Mutating a minibinder against trans-1,2-dihydrobenzene-1,2-diol dehydrogenase

The target is an arthropod trans-1,2-dihydrobenzene-1,2-diol dehydrogenase.

Target sequence: MATKWGVASAGKISNDFVAAVRGMNSNEHEFVAIAARNLLSAESFASRHHIQKAYGSYEELAVDKEVEVVYIGCINSQYYSLAKLMMENGKHVLLEKPMTLSLKQTKALGEIARKHNRFLMEDSHTRITFEFRNSELSTAAKTFML

Starting minibinder sequence: SAERSLLFVLDREPFRIEITAIKYESDDSVRATIEAIDGDDSPESRQRLLSKALDFLRAAIRAAAQ

Modelled complex:
């Protein structure tokens, strides 16, 4: 019943995220795939973190039906295109604070998330924000907080 | 343009939790924000924040899958 994670980008930000989740006392999150533009980089990341699947393209990660949520840990202008790709393929997305996203791009990602009924989560230093599209999600959020 | 209505705020040490209804022209959504009380940005506070947020995410994904 663990949430099945994919990781996009094999850099330090992604490494730190995987390490942080592994440090939690919970079997509720599992990393099942890692993607990078360089297959050897993805394979090295997968070996280091004991992740079963490594991809040399983000498109392969996006179509992996085992993956439910994707963490996007890149630090370049690819945040927008990667988040769009993943949500269009039915993935929930967690973004590390998007230093390179414009306001226009941020609004466009929100529209994509609503269109595909997927969670877009934005992580900042002291805050994490979620947006949900329907009364079932609102009810679930309310129940969780109580 | 979107209208926003604050539904409730809870102070649950060490977090403040805020739920906002967002009314769009074609649909409605809810925004949940989990943030450290007093802006605590220590590594320990960051870890607790992430853990709480991921617990929330898991619950939300499961409710949406029904």
């Amino acid at each position: 019943m663990a949430t099945k994670w994919g990781v996009a980008s094999a850099g330090k930000i992604s490494n730190d995220f995987v390490a942080a989740v592994r440090g939690m006392n919970s079997n509720e999150h599992e990393f099942v795939a890692i993607a990078a533009r360089n297959l050897l980089s993805a394979e090295s990341f997968a070996s280091r973190h004991h992740i079963q699947k490594a991809y040399g393209s983000y498109e392969e990660l996006a179509v992996d039906k085992e993956v439910e949520v994707v963490y996007i840990g890149c630090i370049n202008s690819q945040y927008y295109s990667l988040a769009k790709l993943m949500m269009e393929n039915g993935k929930h997305v967690l973004l590390e604070k998007p230093m390179t996203l414009s306001l226009k791009q941020t609004k466009a990602l929100g529209e994509i998330a609503r269109k595909h009924n997927r969670f877009l989560m934005e992580d900042s230093h002291t805050r994490i924000t979620f947006e949900f599209r329907n009364s079932e999600l609102s009810t679930a959020a309310k129940t969780f907080m109580l | 343009s979107a209208e926003r209505s604050l539904l409730f705020v809870l102070d649950r040490e060490p977090f403040r939790i805020e739920i906002t209804a967002i009314k769009y022209e074609s649909d409605d959504s809810v925004r949940a924000t989990i943030e450290a009380i007093d802006g605590d940005d220590s590594p320990e506070s960051r870890q607790r924040l992430l853990s709480k947020a991921l617990d929330f995410l898991r619950a939300a994904i499961r409710a949406a899958a029904q």

All structures here are computed, and the effect of each mutation is inferred from those predictions rather than measured.

1. The first variant carries L10->M and I61->V, and it is predicted to bind about as well as the starting design. On the binder's first strand, M10 packs against target M145, which leucine only grazed. In the helix, the shorter V61 keeps target H92 but exchanges F119 for E68. These small gains and losses may cancel. The starting design remains the template, the best design so far, on which each variant is built.

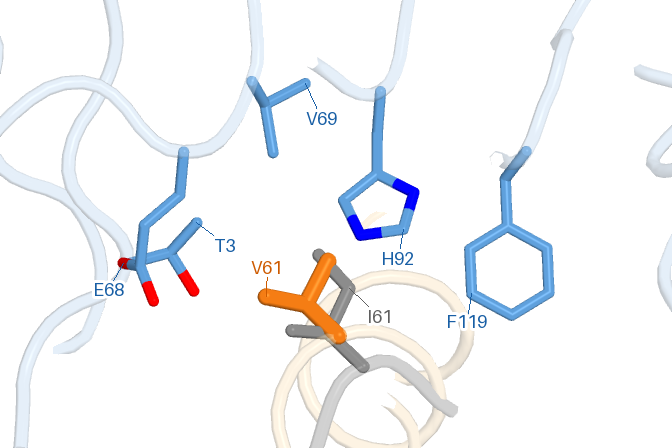
I61->V near target E68, H92 and F119, with the old side chain gray, the new one orange and target residues blue. Dashes in these pictures mark polar contacts in a single prediction; the text follows the consensus of the predictions, so the two can differ.

2. Swap in D11->T, A32->M and D55->E, and the predicted result is a stronger binder. Position 32, on the third strand, keeps its backbone hydrogen bond to target F132's neighbor F130, while methionine adds packing against F130, F132, A140 and F144. A long, flexible, nonpolar side chain suits this aromatic patch. In the helix, D55 lay near the like charge of target E28, whereas E55 rests on T143. Position 11 makes no steady contact either way. Both the packing and the relief of repulsion may help, and this variant becomes the template.

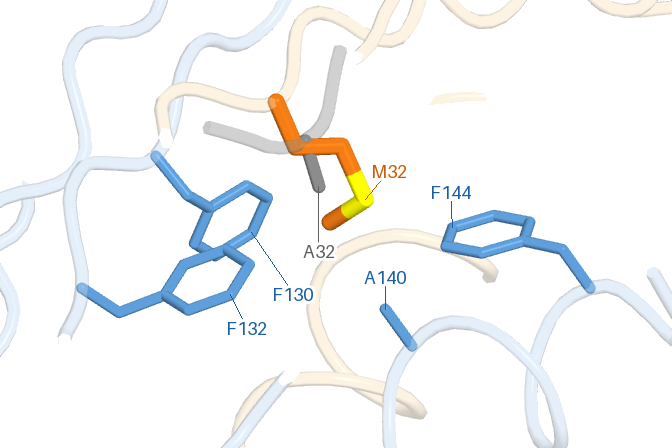
A32->M among target F130, F132, A140 and F144.

3. For binding to the target, I34->V with K52->Q is predicted to be detrimental. V34, on the third strand, retains the backbone bond to target I128 but no longer reaches F130. In the helix, Q52 stays against target F144 but loses lysine's packing and hydrogen bond with T143. Contacts are lost with nothing to replace them, a plausible reason for the decline. The template is kept.

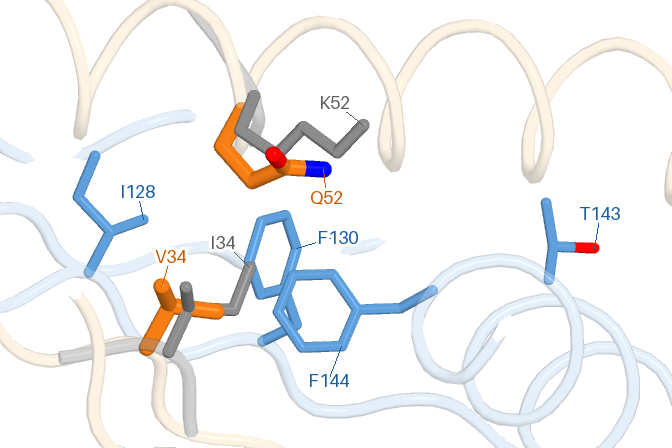
I34->V and K52->Q beside target I128, F130, T143 and F144.

4. The variant bearing A2->P and A63->E is expected to associate with the target more readily than the template does. Neither site explains why: loop position 2 has no steady contact, and E63, near the end of the helix, only brushes target S138 and T139, much as alanine brushed E136 and T139. Elsewhere, binder D28 gains a backbone hydrogen bond to target N134, while binder Y24 and S29 lose their bonds to E131. Both mutations are carried forward.

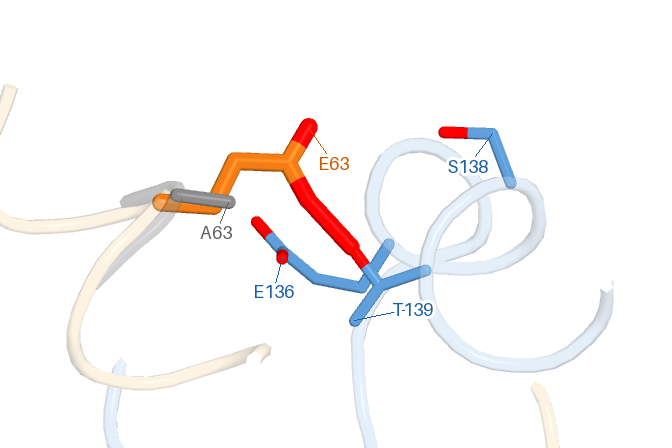
A63->E near target E136, S138 and T139.

5. Given Q47->G and A53->R, predicted binding drops sharply, and no reliable complex emerges. Both sites lie in the helix. Q47 only skimmed target G23 and M24, but A53 sat against the hydrophobic I128 and F130, where a long, charged arginine probably cannot fit. Glycine may also weaken the helix. The template stands.

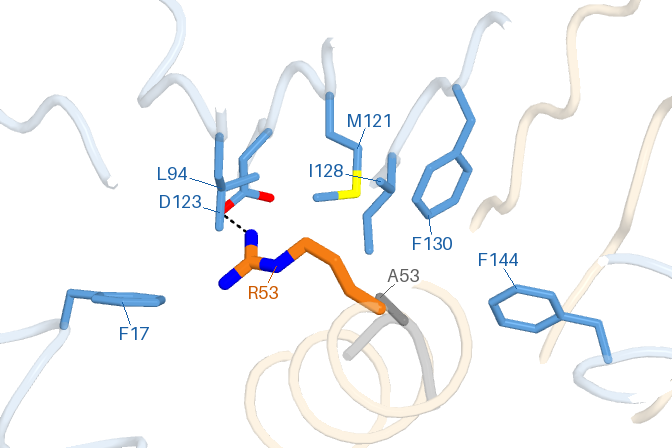
A53->R with target F17, M121, D123, I128 and F130.

6. When the helix mutations L54->I and R62->M are modeled, the complex is destabilized. I54 keeps leucine's contacts with target W5, M24 and H29 and adds V21, while M62 forfeits a salt bridge to target E68. The lost charge pair could be responsible, as could isoleucine's branch close to the backbone, which suits a helix less well. Neither mutation is kept.

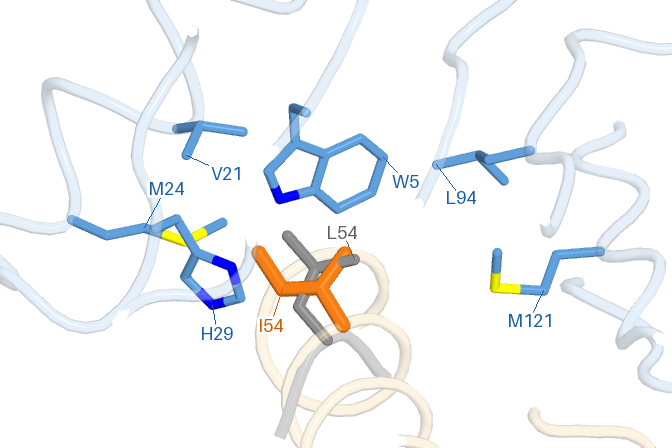
L54->I among target W5, V21, M24 and H29.

7. The next variant combines L10->M, E13->S and S45->T, and in the model it leaves binding essentially unaffected. M10 packs on target F144 and M145, where leucine only grazed F144. Positions 13, in the first strand, and 45, in the helix, have no steady partner before or after. As in variant 1, extra methionine contact with this end of the target brings no evident gain, and the template is unchanged.

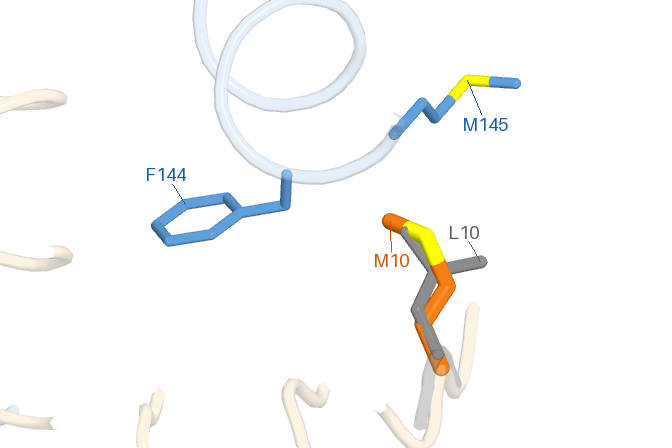
L10->M beside target F144 and M145.

8. Introduce L50->T and L57->A into the helix, and the binder is predicted to be far weaker. L50 packed on target F17 and M24, and L57 filled a hydrophobic pocket formed by target W5, V69, F119, M121 and F130. The small, polar T50 makes only glancing contact with M24 and I128, and A57 scarcely reaches F119. Leaving so much nonpolar surface unfilled probably accounts for the loss. Both leucines stay in the template.

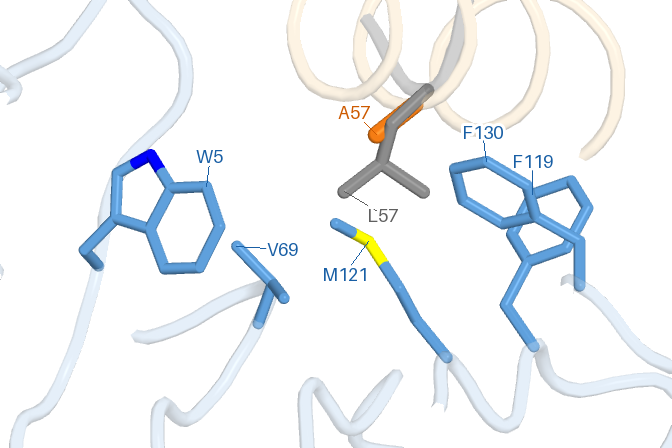
L57->A with target W5, V69, F119, M121 and F130.

9. The pairing of D27->Y with L49->Q is strongly detrimental to predicted binding, and the model cannot place the binder with confidence. Loop residue D27 formed a salt bridge with target R114, which tyrosine cannot supply. Helix residue L49 lay along target T126, R127 and I128, a stretch that the polar glutamine may cover less favorably. Either change could be the cause, and both are discarded.

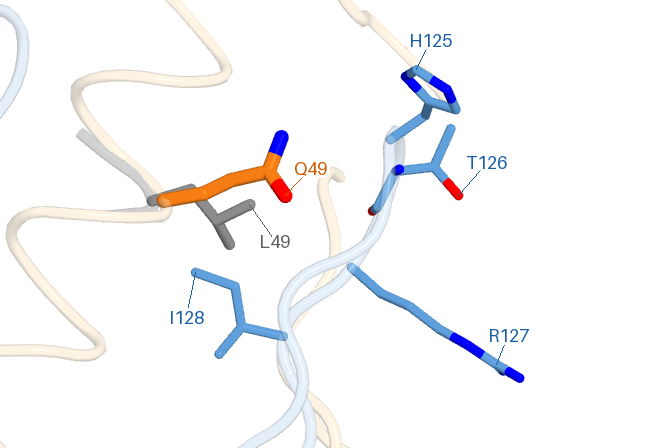
L49->Q beside target H125, T126, R127 and I128.

10. With L50->M and F56->I in its helix, the binder is expected to associate less readily than the template. M50 preserves the contacts with target F17 and M24 and adds I128. F56 spread across target F130, F132, T139, A140, T143 and F144, whereas I56 reaches only F130 and F144. Loss of the broad aromatic ring is the likelier cause, although it is not tested alone. The template is retained.

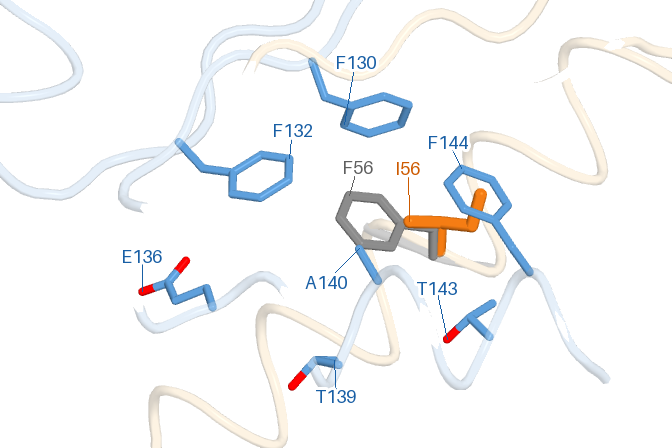
F56->I among target F130, F132, T139, A140, T143 and F144.

11. With A53->K, R58->K and A64->D, all in the helix, computed binding falls steeply, leaving no dependable pose. R58 had packed on target E28 and hydrogen-bonded to the backbone of M1, while A64 merely grazed E136. As in variant 5, a long, positive side chain replaces the alanine facing target I128 and F130. The shared result suggests that this site lacks room for one, though other mutations accompany it both times. The template stays.

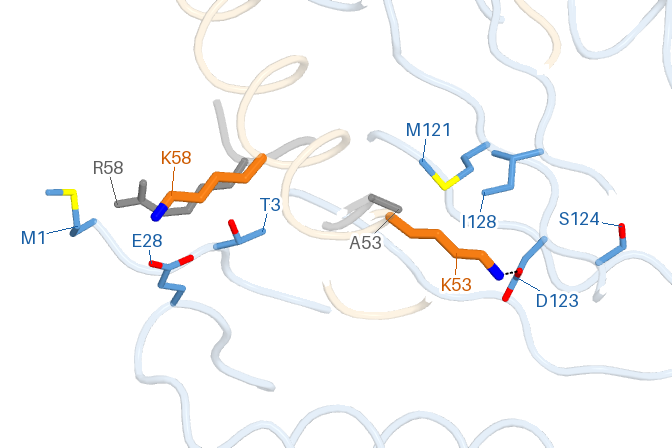
A53->K and R58->K with target M1, E28, M121, D123 and I128.

12. Modeling L50->V together with L57->V gives a less stable complex. V50 keeps target M24 but loses F17, and V57 remains in its pocket but loses target V69. Binder L54 and I61 pick up target V21 and V69, respectively, apparently without compensating. The decline is milder than in variant 8, consistent with valine filling part of the space that leucine occupies. The variant is set aside.

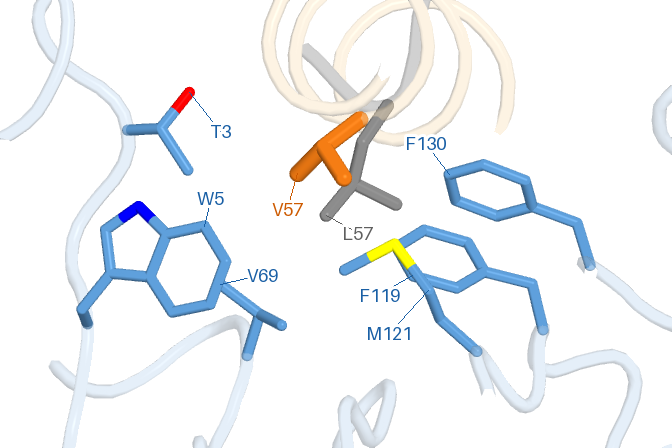
L57->V with target W5, V69, F119, M121 and F130.

13. A variant carrying F56->G and E63->L appears, in the prediction, to impair binding. Glycine removes the ring from the helix and leaves only faint contact with target T143 and F144, and binder M32 also loses its packing on F130. L63 packs on target T139 more closely than glutamate did. Together with variant 10, this suggests that the aromatic patch needs a large side chain at position 56. The template is kept.

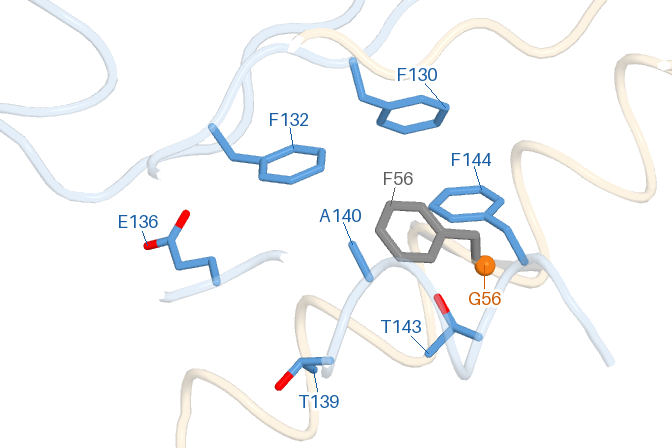
F56->G near target F130, F132, A140, T143 and F144.

14. Put S51->N and L57->V into the helix, and the predicted binder ends up weaker. N51 rests on target M24 just as serine did, but V57 loses V69 and M121. Binder I34 and L49 also give up some packing. Because position 51 changes so little and variant 12 shares the valine, an underfilled pocket at 57 is the more likely explanation. Neither mutation is adopted.

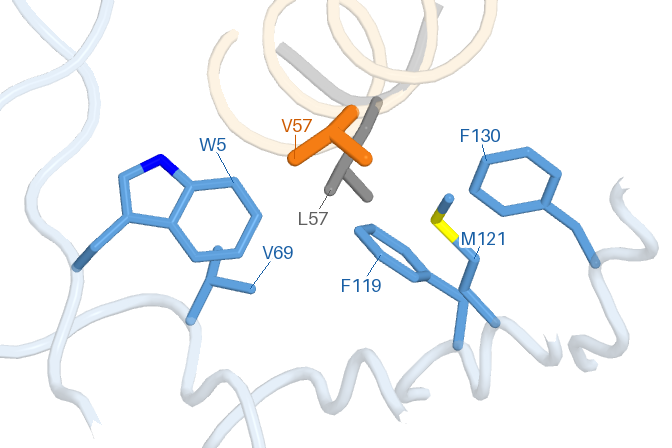
L57->V beside target W5, V69, F119, M121 and F130.

15. The combination of R12->E and L54->Y is computed to be detrimental to binding. On the first strand, E12 loses arginine's hydrogen bond to the backbone of target F144. Y54 keeps leucine's partners and extends to target F17, V21 and L94. Wider contact need not mean a better fit: the bulky ring and its hydroxyl may sit poorly in this largely nonpolar site, although position 12 could also contribute. The template is unchanged.

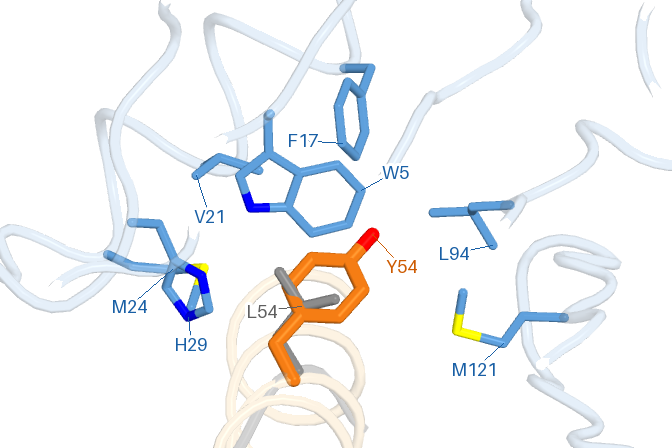
L54->Y among target W5, F17, V21, M24, H29 and L94.

16. The variant with R12->W and K52->E is expected to associate about as readily as the template. W12 loses the hydrogen bond to target F144, and E52 loses lysine's packing on the same residue, while binder R58 gains a salt bridge to target E28. Both old contacts seem dispensable, which shifts suspicion in variant 15 toward the tyrosine. The template is not replaced.

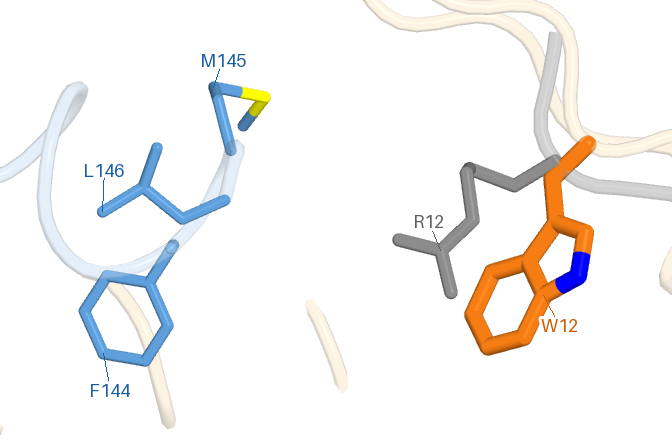
R12->W near target F144, M145 and L146.

17. Given I34->K and K52->M, predicted binding rises, and the binder shifts on the target. K34 keeps the backbone bond to target I128 but gives up packing on F130 and F144, while M52 leaves F144 and just brushes H125. These local losses do not explain the gain, which more likely comes from the new arrangement. Binder S5 now packs on target M87 and hydrogen-bonds to the backbone of K91, and binder L6 bonds to H92, although the salt bridge from binder D27 to target R114 is gone. This variant becomes the template.

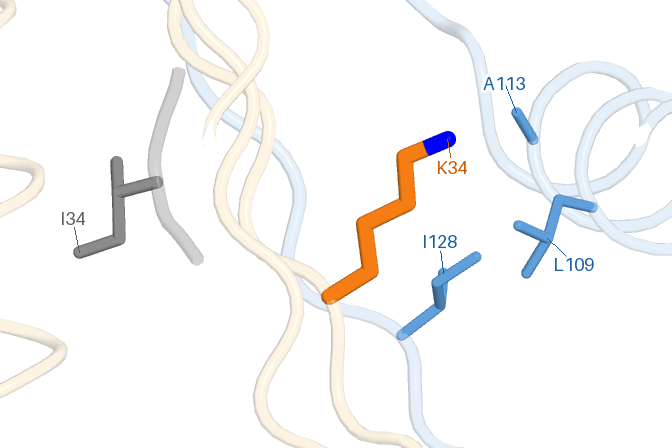
I34->K with target L109, A113 and I128, the old binder overlaid on the new pose.

18. When L10->M and I37->D are modeled, the complex is stabilized, and the pose shifts again. In this template, position 10 already makes backbone hydrogen bonds to target L95 and K97 and packs on E96. Methionine keeps these and adds L94. Loop residue 37 loses its faint contact with target S124 and H125. Elsewhere, binder Y24 gains a hydrogen bond to target E88, while binder D28 and V30 lose their backbone bonds to N134 and F132. Methionine may be more useful here than in variants 1 and 7 because it faces a different surface, but D37 could share the credit. Both mutations enter the template.

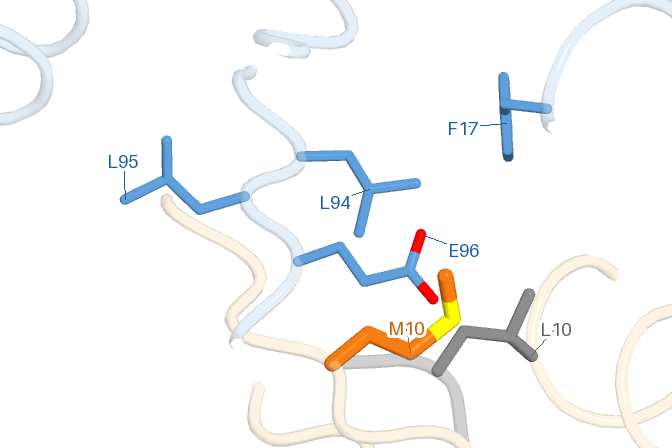
L10->M beside target F17, L94, L95 and E96.

19. This variant introduces D28->Q and T33->K, and it is predicted to impair binding severely. Loop residue D28 packed on target N134, close to the like charge of E136. Glutamine removes that repulsion but only skims target F132, R133 and N134. Position 33, on the third strand, has no steady contact either way. The pose shifts and binder Y24 loses its bond to target E88, but these contacts hardly explain so large a drop. The template is kept.

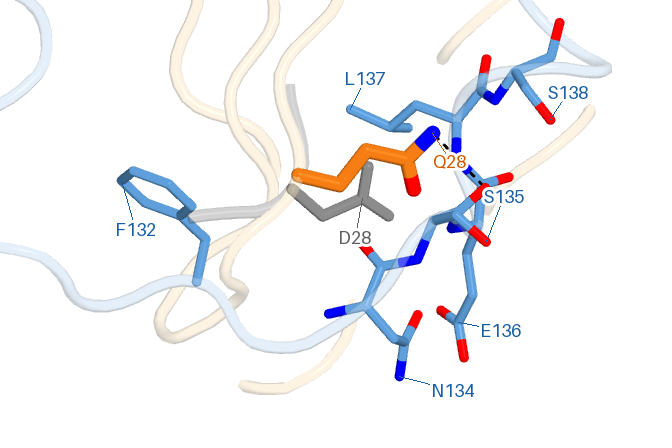
D28->Q with target F132, N134 and E136, the old binder overlaid on the new pose.

The best design is variant 18, which combines A2->P, L10->M, D11->T, A32->M, I34->K, I37->D, K52->M, D55->E and A63->E. Its modeled interface is confident, and it is predicted to bind far better than the starting design.

Final sequence: SPERSLLFVMTREPFRIEITAIKYESDDSVRMTKEADDGDDSPESRQRLLSMALEFLRAAIREAAQ

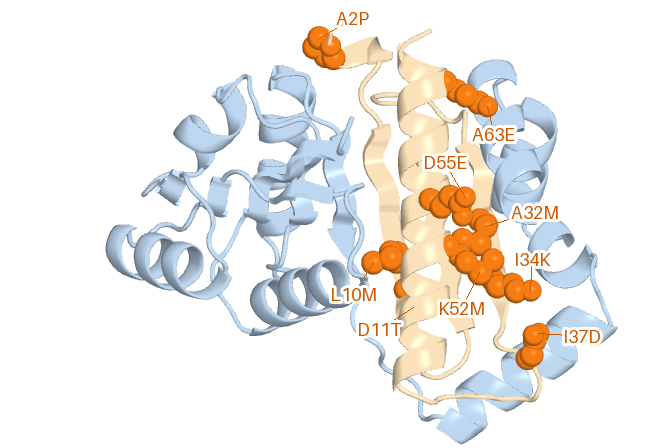
The final complex, with the target pale blue, the binder pale orange and side chains that differ from the start as orange spheres.

The predictions favor a binder that pairs a strand with the target and lays a hydrophobic helix beside it. In the final pose, binder L6, F8 and M10 make backbone hydrogen bonds along target H92 to K97, with nonpolar side chains from L7, F8 and M10 covering V93, L94 and L95. On the helix, leucine is preferred at 50, 54 and 57, facing target A20, M24, H29, W5 and L94, and phenylalanine at 56, against F144. Polar groups secure the edges: binder R12 pairs with target E96, K23 with E136, Y24 with E88, R58 with T3 and E28, and E63 with T139 and A140.

The predictions disfavor smaller side chains at 50, 56 and 57, isoleucine or tyrosine at 54, and long, charged residues at 53. They also counsel keeping L49 and the aspartates at 27 and 28. These preferences come from mutations made in combination, mostly before the pose shifted, so each is an inference that may depend on how the binder sits.